Reshaping a nanobody against a Thauera PglD N-terminal domain

This site poses a mixed chemical problem. The target, a PglD N-terminal domain-containing protein from Thauera, presents largely hydrophobic strands bordered by charged side chains and loops. A binder has to cover the greasy surface while compensating any polar groups it takes away from water. All structures and binding outcomes here are predictions from modelled complexes, not measurements.

The target sequence is: MRKIMLIGAGAGVSEEAVRAAFARIAPVEWVIIVRDGNPELPLILVAADVSHIGVYDVLVRADGLSLAGKRVRAHAVLR

The starting nanobody is: QVQLQESGGGSVQAGGSLTLSCAASGYTYSRTVMGWFRQAPGKENEGVAAILISGGSKTYADSVKGRFTISRDNAKDTVYLRMNSLKPEDTAIYYCASIQIPGGGYIAYEYWGQGTQVTVSS

Backbone model:
């Protein structure tokens, strides 16, 4: 299981929309949307099961997802 | 430079309750998500619950919804996991984790505690 950070979503993004879009890539365990600081620039954290296709393939597929009208960039949370 | 210390693990019978605590020290980042993860013998790490420290937003894995509650006490820099209606499949080492999101950057770092054993017998 890995944590993926999505950056650049539209400000109105919802947890449900994130779950629905990301579930097409990998099973989602949880989602948190961080709006602290600048609510126009939400940060999205997704805990996902990457065992099926591997974290690299998950990142490639998540990068550029459209969420609340904007395309996101995907980054793995660093350990 | 966050340090995390879990406590509250132990053995209980099925149907019982436990509360885990995670005390954080040294963290100073503006945005922090804290959570609980578990690993049973021979299984992969599983996310259990997470909480946004500043706003209190919470999320849970489907397997624990309705049974587990995550909460925070910011005055003590502590996060709790109240576990009710425990089942043998909840047996695992439970890890506290902190995702630190420094201001001005698009990088996040994850820190882990040592883990605390929870054993649920039938």
């Amino acid at each position: 299981m890995r944590k993926i950070m999505l950056i650049g979503a539209g400000a109105g993004v919802s947890e449900e929309a994130v779950r629905a879009a990301f579930a097409r890539i990998a099973p989602v365990e949880w989602v948190i949307i961080v709006r602290d600081g600048n609510p126009e620039l939400p940060l999205i954290l997704v805990a996902a099961d990457v065992s099926h296709i591997g974290v690299y393939d998950v990142l490639v597929r998540a990068d550029g997802l459209s969420l609340a009208g904007k395309r996101v960039r995907a980054h793995a949370v660093l350990r | 430079q966050v340090q995390l210390q879990e406590s509250g693990g132990g053995s209980v019978q099925a149907g019982g309750s436990l509360t885990l605590s995670c005390a954080a020290s040294g963290y100073t980042y503006s945005r922090t998500v804290m959570g609980w993860f578990r690993q049973a013998p021979g299984k992969e790490n599983e996310g259990v619950a997470a909480i946004l420290i500043s706003g209190g937003s919470k999320t849970y894995a489907d397997s624990v919804k309705g049974r587990f509650t995550i909460s925070r006490d910011n005055a003590k820099d502590t996060v709790y996991l109240r576990m009710n209606s425990l089942k043998p499949e909840d047996t695992a080492i439970y890890y506290c984790a902190s995702i630190q999101i420094p201001g001005g950057g698009y990088i996040a770092y994850e820190y882990w505690g040592q883990g605390t054993q929870v054993t649920v017998s039938s």

Numbering runs sequentially along each chain rather than following an antibody scheme. Initially, the binder's CDR1 and CDR2 loops lie along target residues W30 to D36, while CDR3 reaches target M5, I7, V77 and L78. Each design is made from, and compared with, the best so far, called the reference.

Due to S57E and Y109R, the predicted interaction is undermined. In the reference, binder S57 only grazes target I32, while Y109 in CDR3 rests against target L78. The variant has no reliable pose, so the loss of that aromatic packing is only a possible cause. Neither mutation is kept.

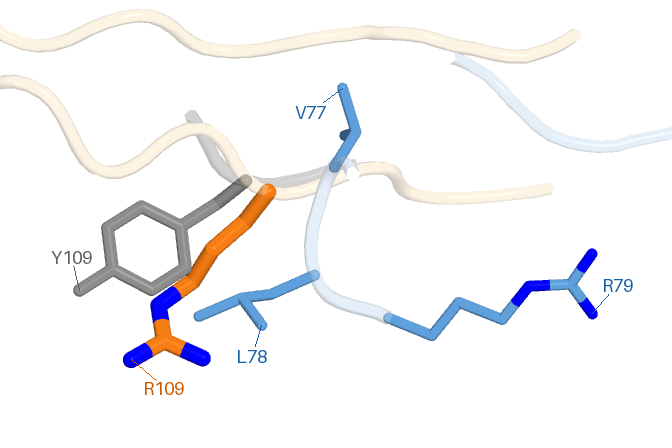
Y109R near target V77, L78 and R79, with the old side chain gray, the new one orange and target residues blue. Each close-up shows one of several predicted models, with close polar atoms joined by dashes; the text goes by what most predictions agree on, which may be fewer bonds.

R31I with Y109I yields a binder expected to grip the target less firmly than the reference. The arginine in CDR1 lies against target D36, and the tyrosine against target L78. Isoleucine offers neither charge nor a ring, but the variant cannot be placed confidently enough to show what matters. The reference stands.

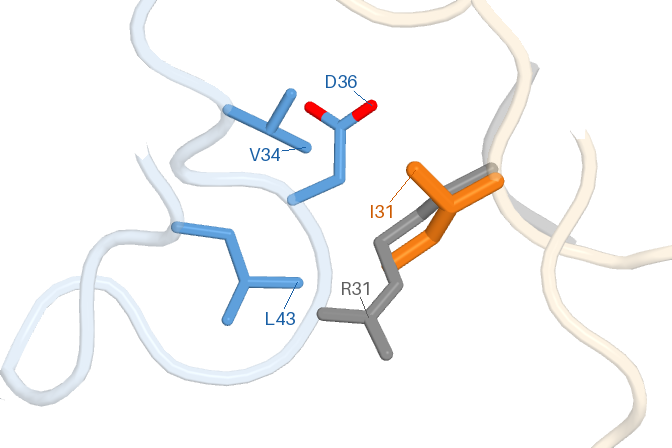
R31I laid onto the earlier pose, beside target V34, D36 and L43.

Relative to the reference, the design with S54Y and T59K is predicted to bind better. In CDR2, position 54 trades a hydrogen bond with target D36 for packing against it. Position 59 exchanges packing on target W30, V31 and I32 for a salt bridge to E15 on the target's helix, which suits lysine's length and charge. Binder R31 also gains hydrogen bonds to the target backbone. The pair share the credit, and this becomes the reference.

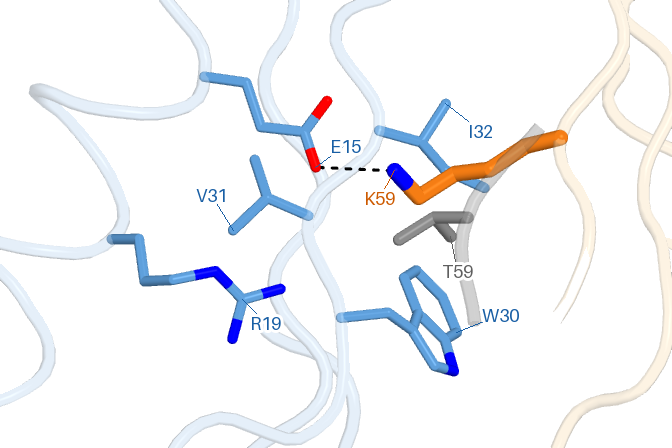
T59K among target E15, R19, W30, V31 and I32.

Due to R31H and L52S, the modelled interaction is weakened. Binder R31 hydrogen-bonds to the backbone of target V34, D36, N38 and L41, whereas the shorter histidine merely brushes target L43. Serine at 52 still meets target V34 and hydrogen-bonds to D36, so the lost arginine network seems the likelier cost. Both mutations are dropped.

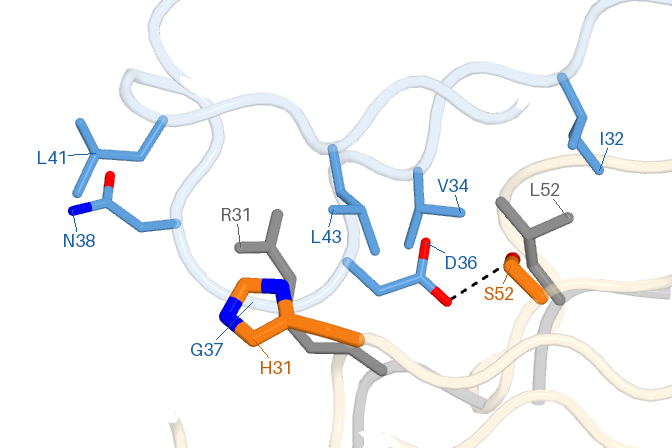
R31H and L52S with target V34, D36, N38, L41 and L43.

A108Y with Y109K yields a binder predicted to hold the target less firmly than the reference. Tyrosine at 108 still contacts target M5 and V77 but lacks alanine's main-chain hydrogen bond to target L78. Lysine at 109 gives up packing on that leucine and finds no lasting partner. The pose also shifts, blurring the cause, and the reference is unchanged.

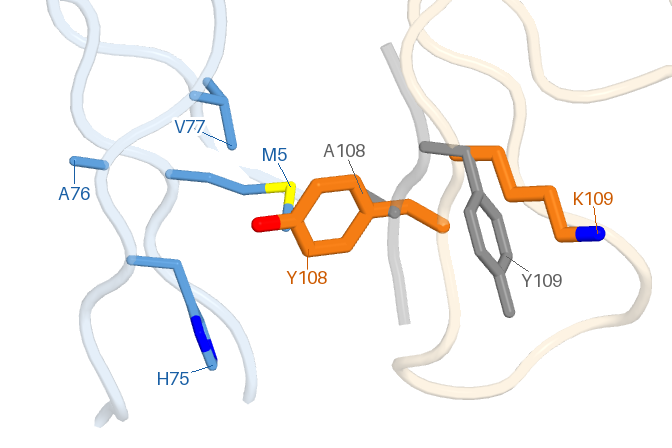
A108Y and Y109K near target M5, H75 and V77, with the old binder laid onto the new pose.

Relative to the reference, the design with S30W and Y106L is expected to bind far worse. Binder S30 only skims target D36, and Y106 lightly touches target M5, I7 and H75. These faint contacts do not explain so large a loss, and the variant has no dependable pose. It is set aside.

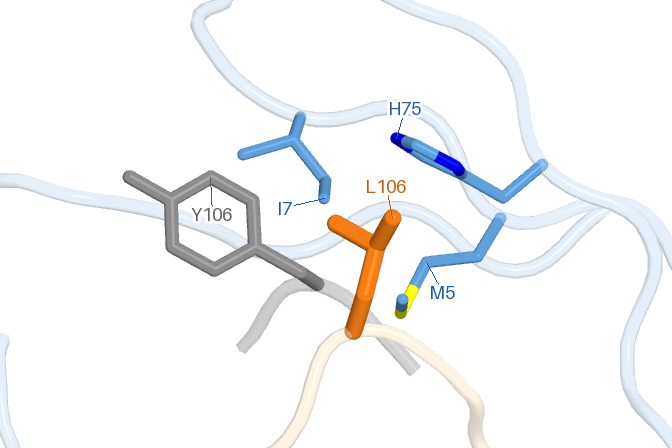
Y106L laid onto the earlier pose, near target M5, I7 and H75.

Due to Y54S and K58P, the predicted interaction is greatly reinforced. The restored serine again hydrogen-bonds to target D36, while neither lysine nor proline at 58 steadily touches the target. Binder A50 and K59 gain packing on target W30, and binder V33 on target L45, although binder R31 loses backbone hydrogen bonds. Proline restricts the backbone and may help seat CDR2, but its effect is not isolated here. This is the new reference.

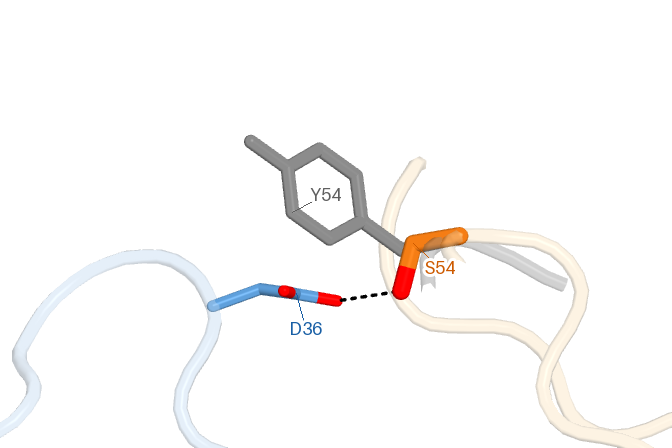
Y54S beside target D36, with the old binder laid onto the new pose.

K59T with I107V yields a binder modelled to grip far less firmly than the reference. Threonine at 59 keeps contact with target W30 and hydrogen-bonds to the backbone of target V31, but the salt bridge to target E15 disappears. Valine at 107 sits against target L78 as isoleucine does, which points to the lysine as the greater loss. Neither mutation is retained.

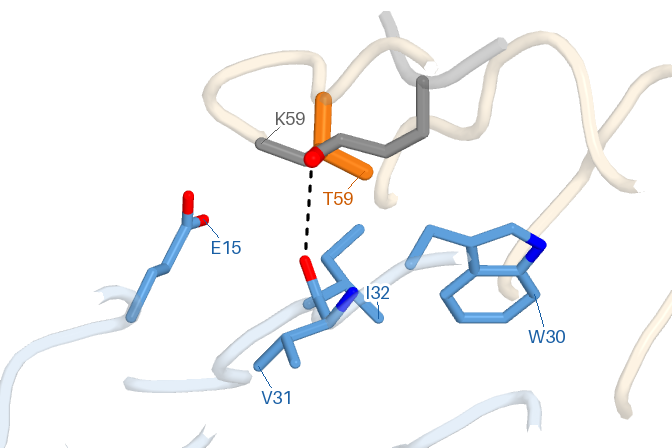
K59T with target E15, W30, V31 and I32.

Relative to the reference, the design with I101M and A108W is predicted to bind better. Position 101 moves from target L45 to V34 and L43. Tryptophan at 108 gives up the main-chain hydrogen bond to target L78 but extends its packing beyond target M5 and V77 to L43 and H75. The pose shifts, and binder I107 and Y109 leave target L78. A flexible methionine and a broad ring plausibly cover the hydrophobic face more fully, and both enter the reference.

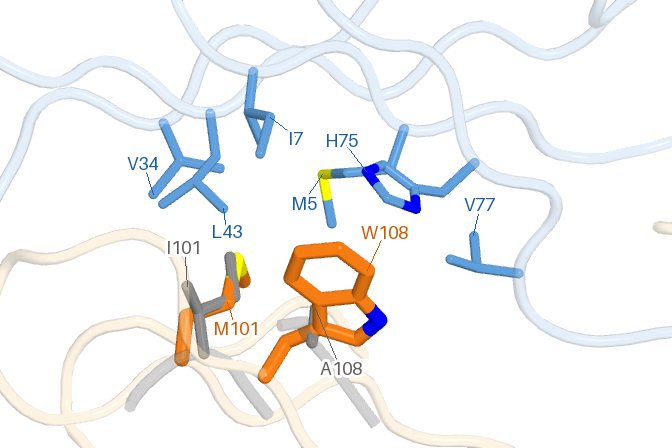
A108W and I101M near target M5, V34, L43, H75 and V77, with the old binder laid onto the new pose.

Due to S54T and Y106L, the computed interaction is severely undermined. Threonine preserves the hydrogen bond to target D36. Binder Y106 by now lies against target I7, G8, L41 and L43 and hydrogen-bonds to the G8 backbone, whereas leucine reaches only I7 and L41. The missing ring and hydroxyl probably explain much of the loss. The reference stays.

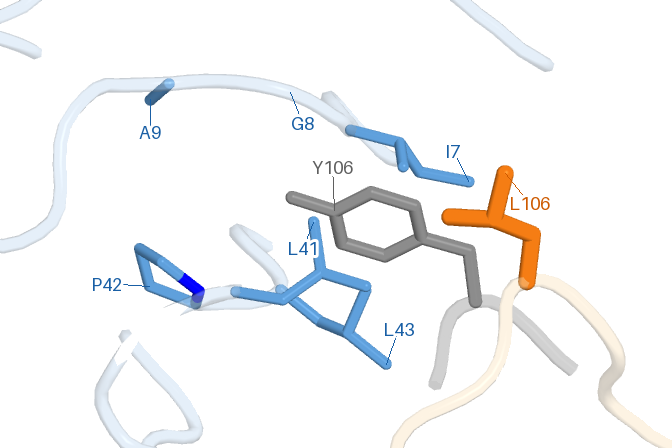
Y106L among target I7, G8, L41 and L43.

S98K with G104Y yields a binder expected to grip less firmly than the reference. Either residue at 98 only grazes target L78. Binder G104 hydrogen-bonds through its backbone to target N38, while tyrosine finds no steady contact, perhaps because the loop needs glycine's flexibility here. Both mutations are discarded.

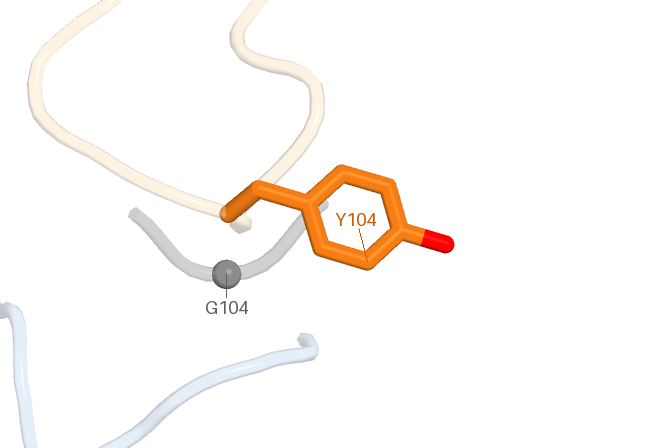
G104Y, with the old binder laid onto the new pose and no target residue close enough to draw.

Relative to the reference, the design with R31A and L52S is predicted to bind far worse. Alanine loses arginine's packing on target V34 and D36 and its hydrogen bond to the D36 backbone. Serine scarcely reaches target V34, where leucine rests, and binder S54 loses its side-chain bond to target D36. Shortening both residues seems to loosen this whole patch, and neither change survives.

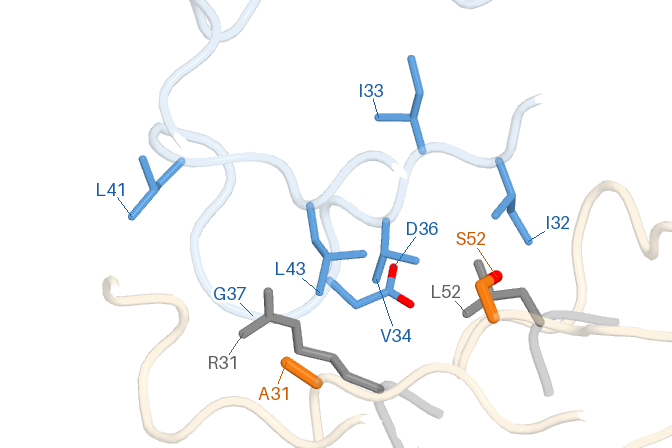
R31A and L52S near target I32, V34, D36 and G37.

Due to A50I and W108G, the modelled interaction is sharply weakened. Isoleucine at 50 adds target I32 to its contact with target W30. Glycine at 108 recovers the main-chain bond to target L78 but forfeits all of tryptophan's packing, and the pose shifts. The uncovered hydrophobic surface is a likely cost, though extra bulk at 50 may contribute. The reference holds.

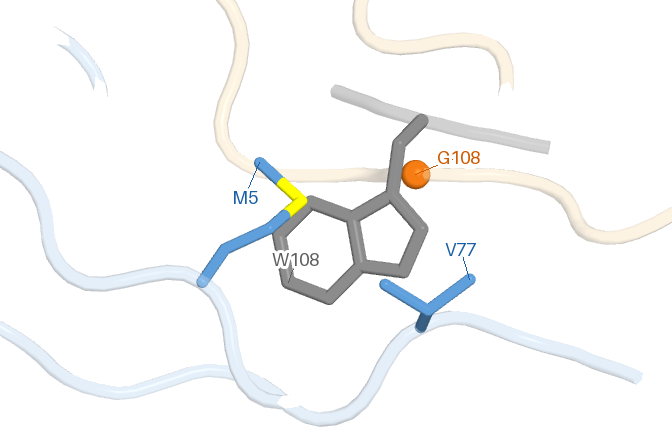
W108G beside target M5 and V77, with the old binder laid onto the new pose.

R31K with S54D yields a binder predicted to grip far less firmly than the reference. Lysine keeps contact with target V34 and hydrogen-bonds to the backbone of target D36, N38 and L41. Aspartate at 54 loses serine's bond to target D36, plausibly because the carboxylates repel. Binder G104 and Y106 also lose hydrogen bonds, and the pair is not kept.

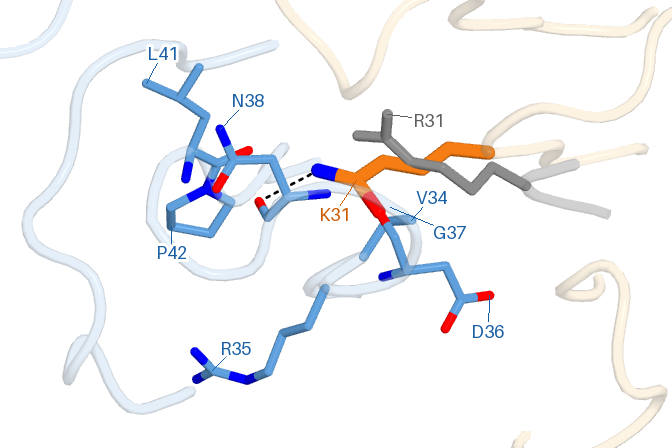
R31K with target V34, D36, N38 and L41.

Relative to the reference, the design with R31E and I99S is expected to bind far worse. The first mutation reverses the charge beside target D36, and the second removes a hydrophobic side chain nestled among target M5, L45, V77 and L78. Either could be costly, but with no trustworthy pose this remains inference. Both are dropped.

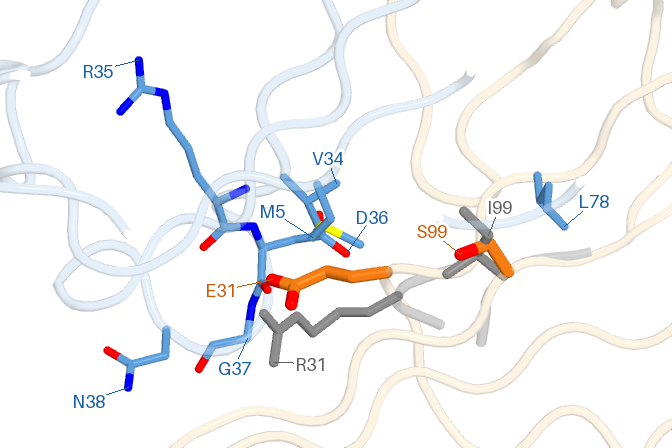
R31E and I99S laid onto the earlier pose, near target M5, V34, D36 and L78.

Due to S30R and L52G, the predicted interaction is heavily undermined. Arginine at 30, like serine, only brushes the target loop around D36. Glycine loses leucine's packing on target V34, and binder R31 and M101 lose that valine too, suggesting that L52 supports a shared cluster. The reference is unchanged.

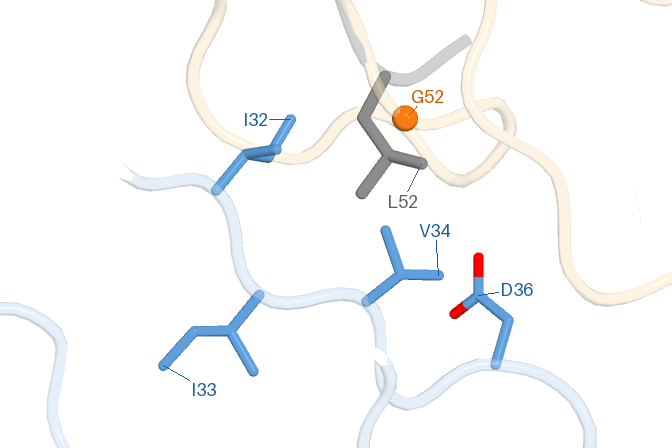
L52G near target I32, I33, V34 and D36.

S54N with I99V yields a binder computed to hold the target far less firmly than the reference. Asparagine does not reproduce serine's hydrogen bond to target D36. Valine is just one carbon smaller than isoleucine, yet packing on target M5, L45, V77 and L78 dwindles to a light touch on M5. Both positions appear sensitive to exact shape, and neither mutation is kept.

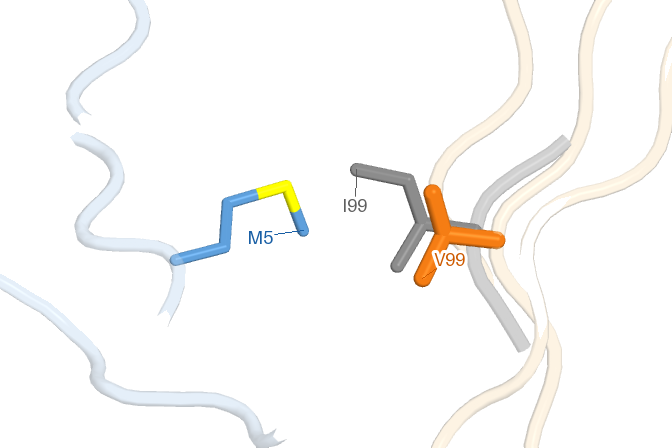
I99V beside target M5.

The best design overall carries K58P, T59K, I101M and A108W. It is predicted to bind far better than the starting nanobody, with a confidently modelled interface.

Its sequence is: QVQLQESGGGSVQAGGSLTLSCAASGYTYSRTVMGWFRQAPGKENEGVAAILISGGSPKYADSVKGRFTISRDNAKDTVYLRMNSLKPEDTAIYYCASIQMPGGGYIWYEYWGQGTQVTVSS

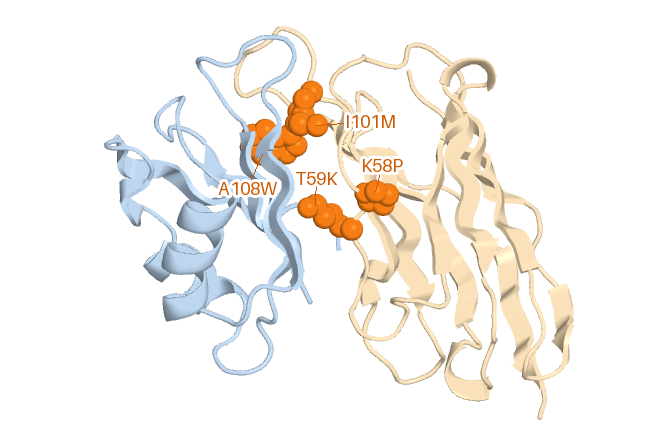
The final complex, with the target pale blue, the binder pale orange and side chains that differ from the start as orange spheres.

The predictions favor broad hydrophobic coverage of this target's strands, with polar contacts around the edge. On the binder, that means isoleucine at 99, methionine at 101, tryptophan at 108 and tyrosine at 106, along with leucine at 52 against target V34. At the rim, they favor arginine at 31 and a small hydroxyl at 54 facing target D36, and lysine at 59 reaching target E15. Proline at binder position 58 and glycine at 104 may help by shaping the backbone.

The predictions disfavor shrinking the packing residues, placing acids beside target D36 and adding bulk at binder position 104. An aromatic ring at 108 is no guarantee either, since tyrosine there fares worse when paired with Y109K. Because the mutations come in pairs, each single-position preference remains an inference.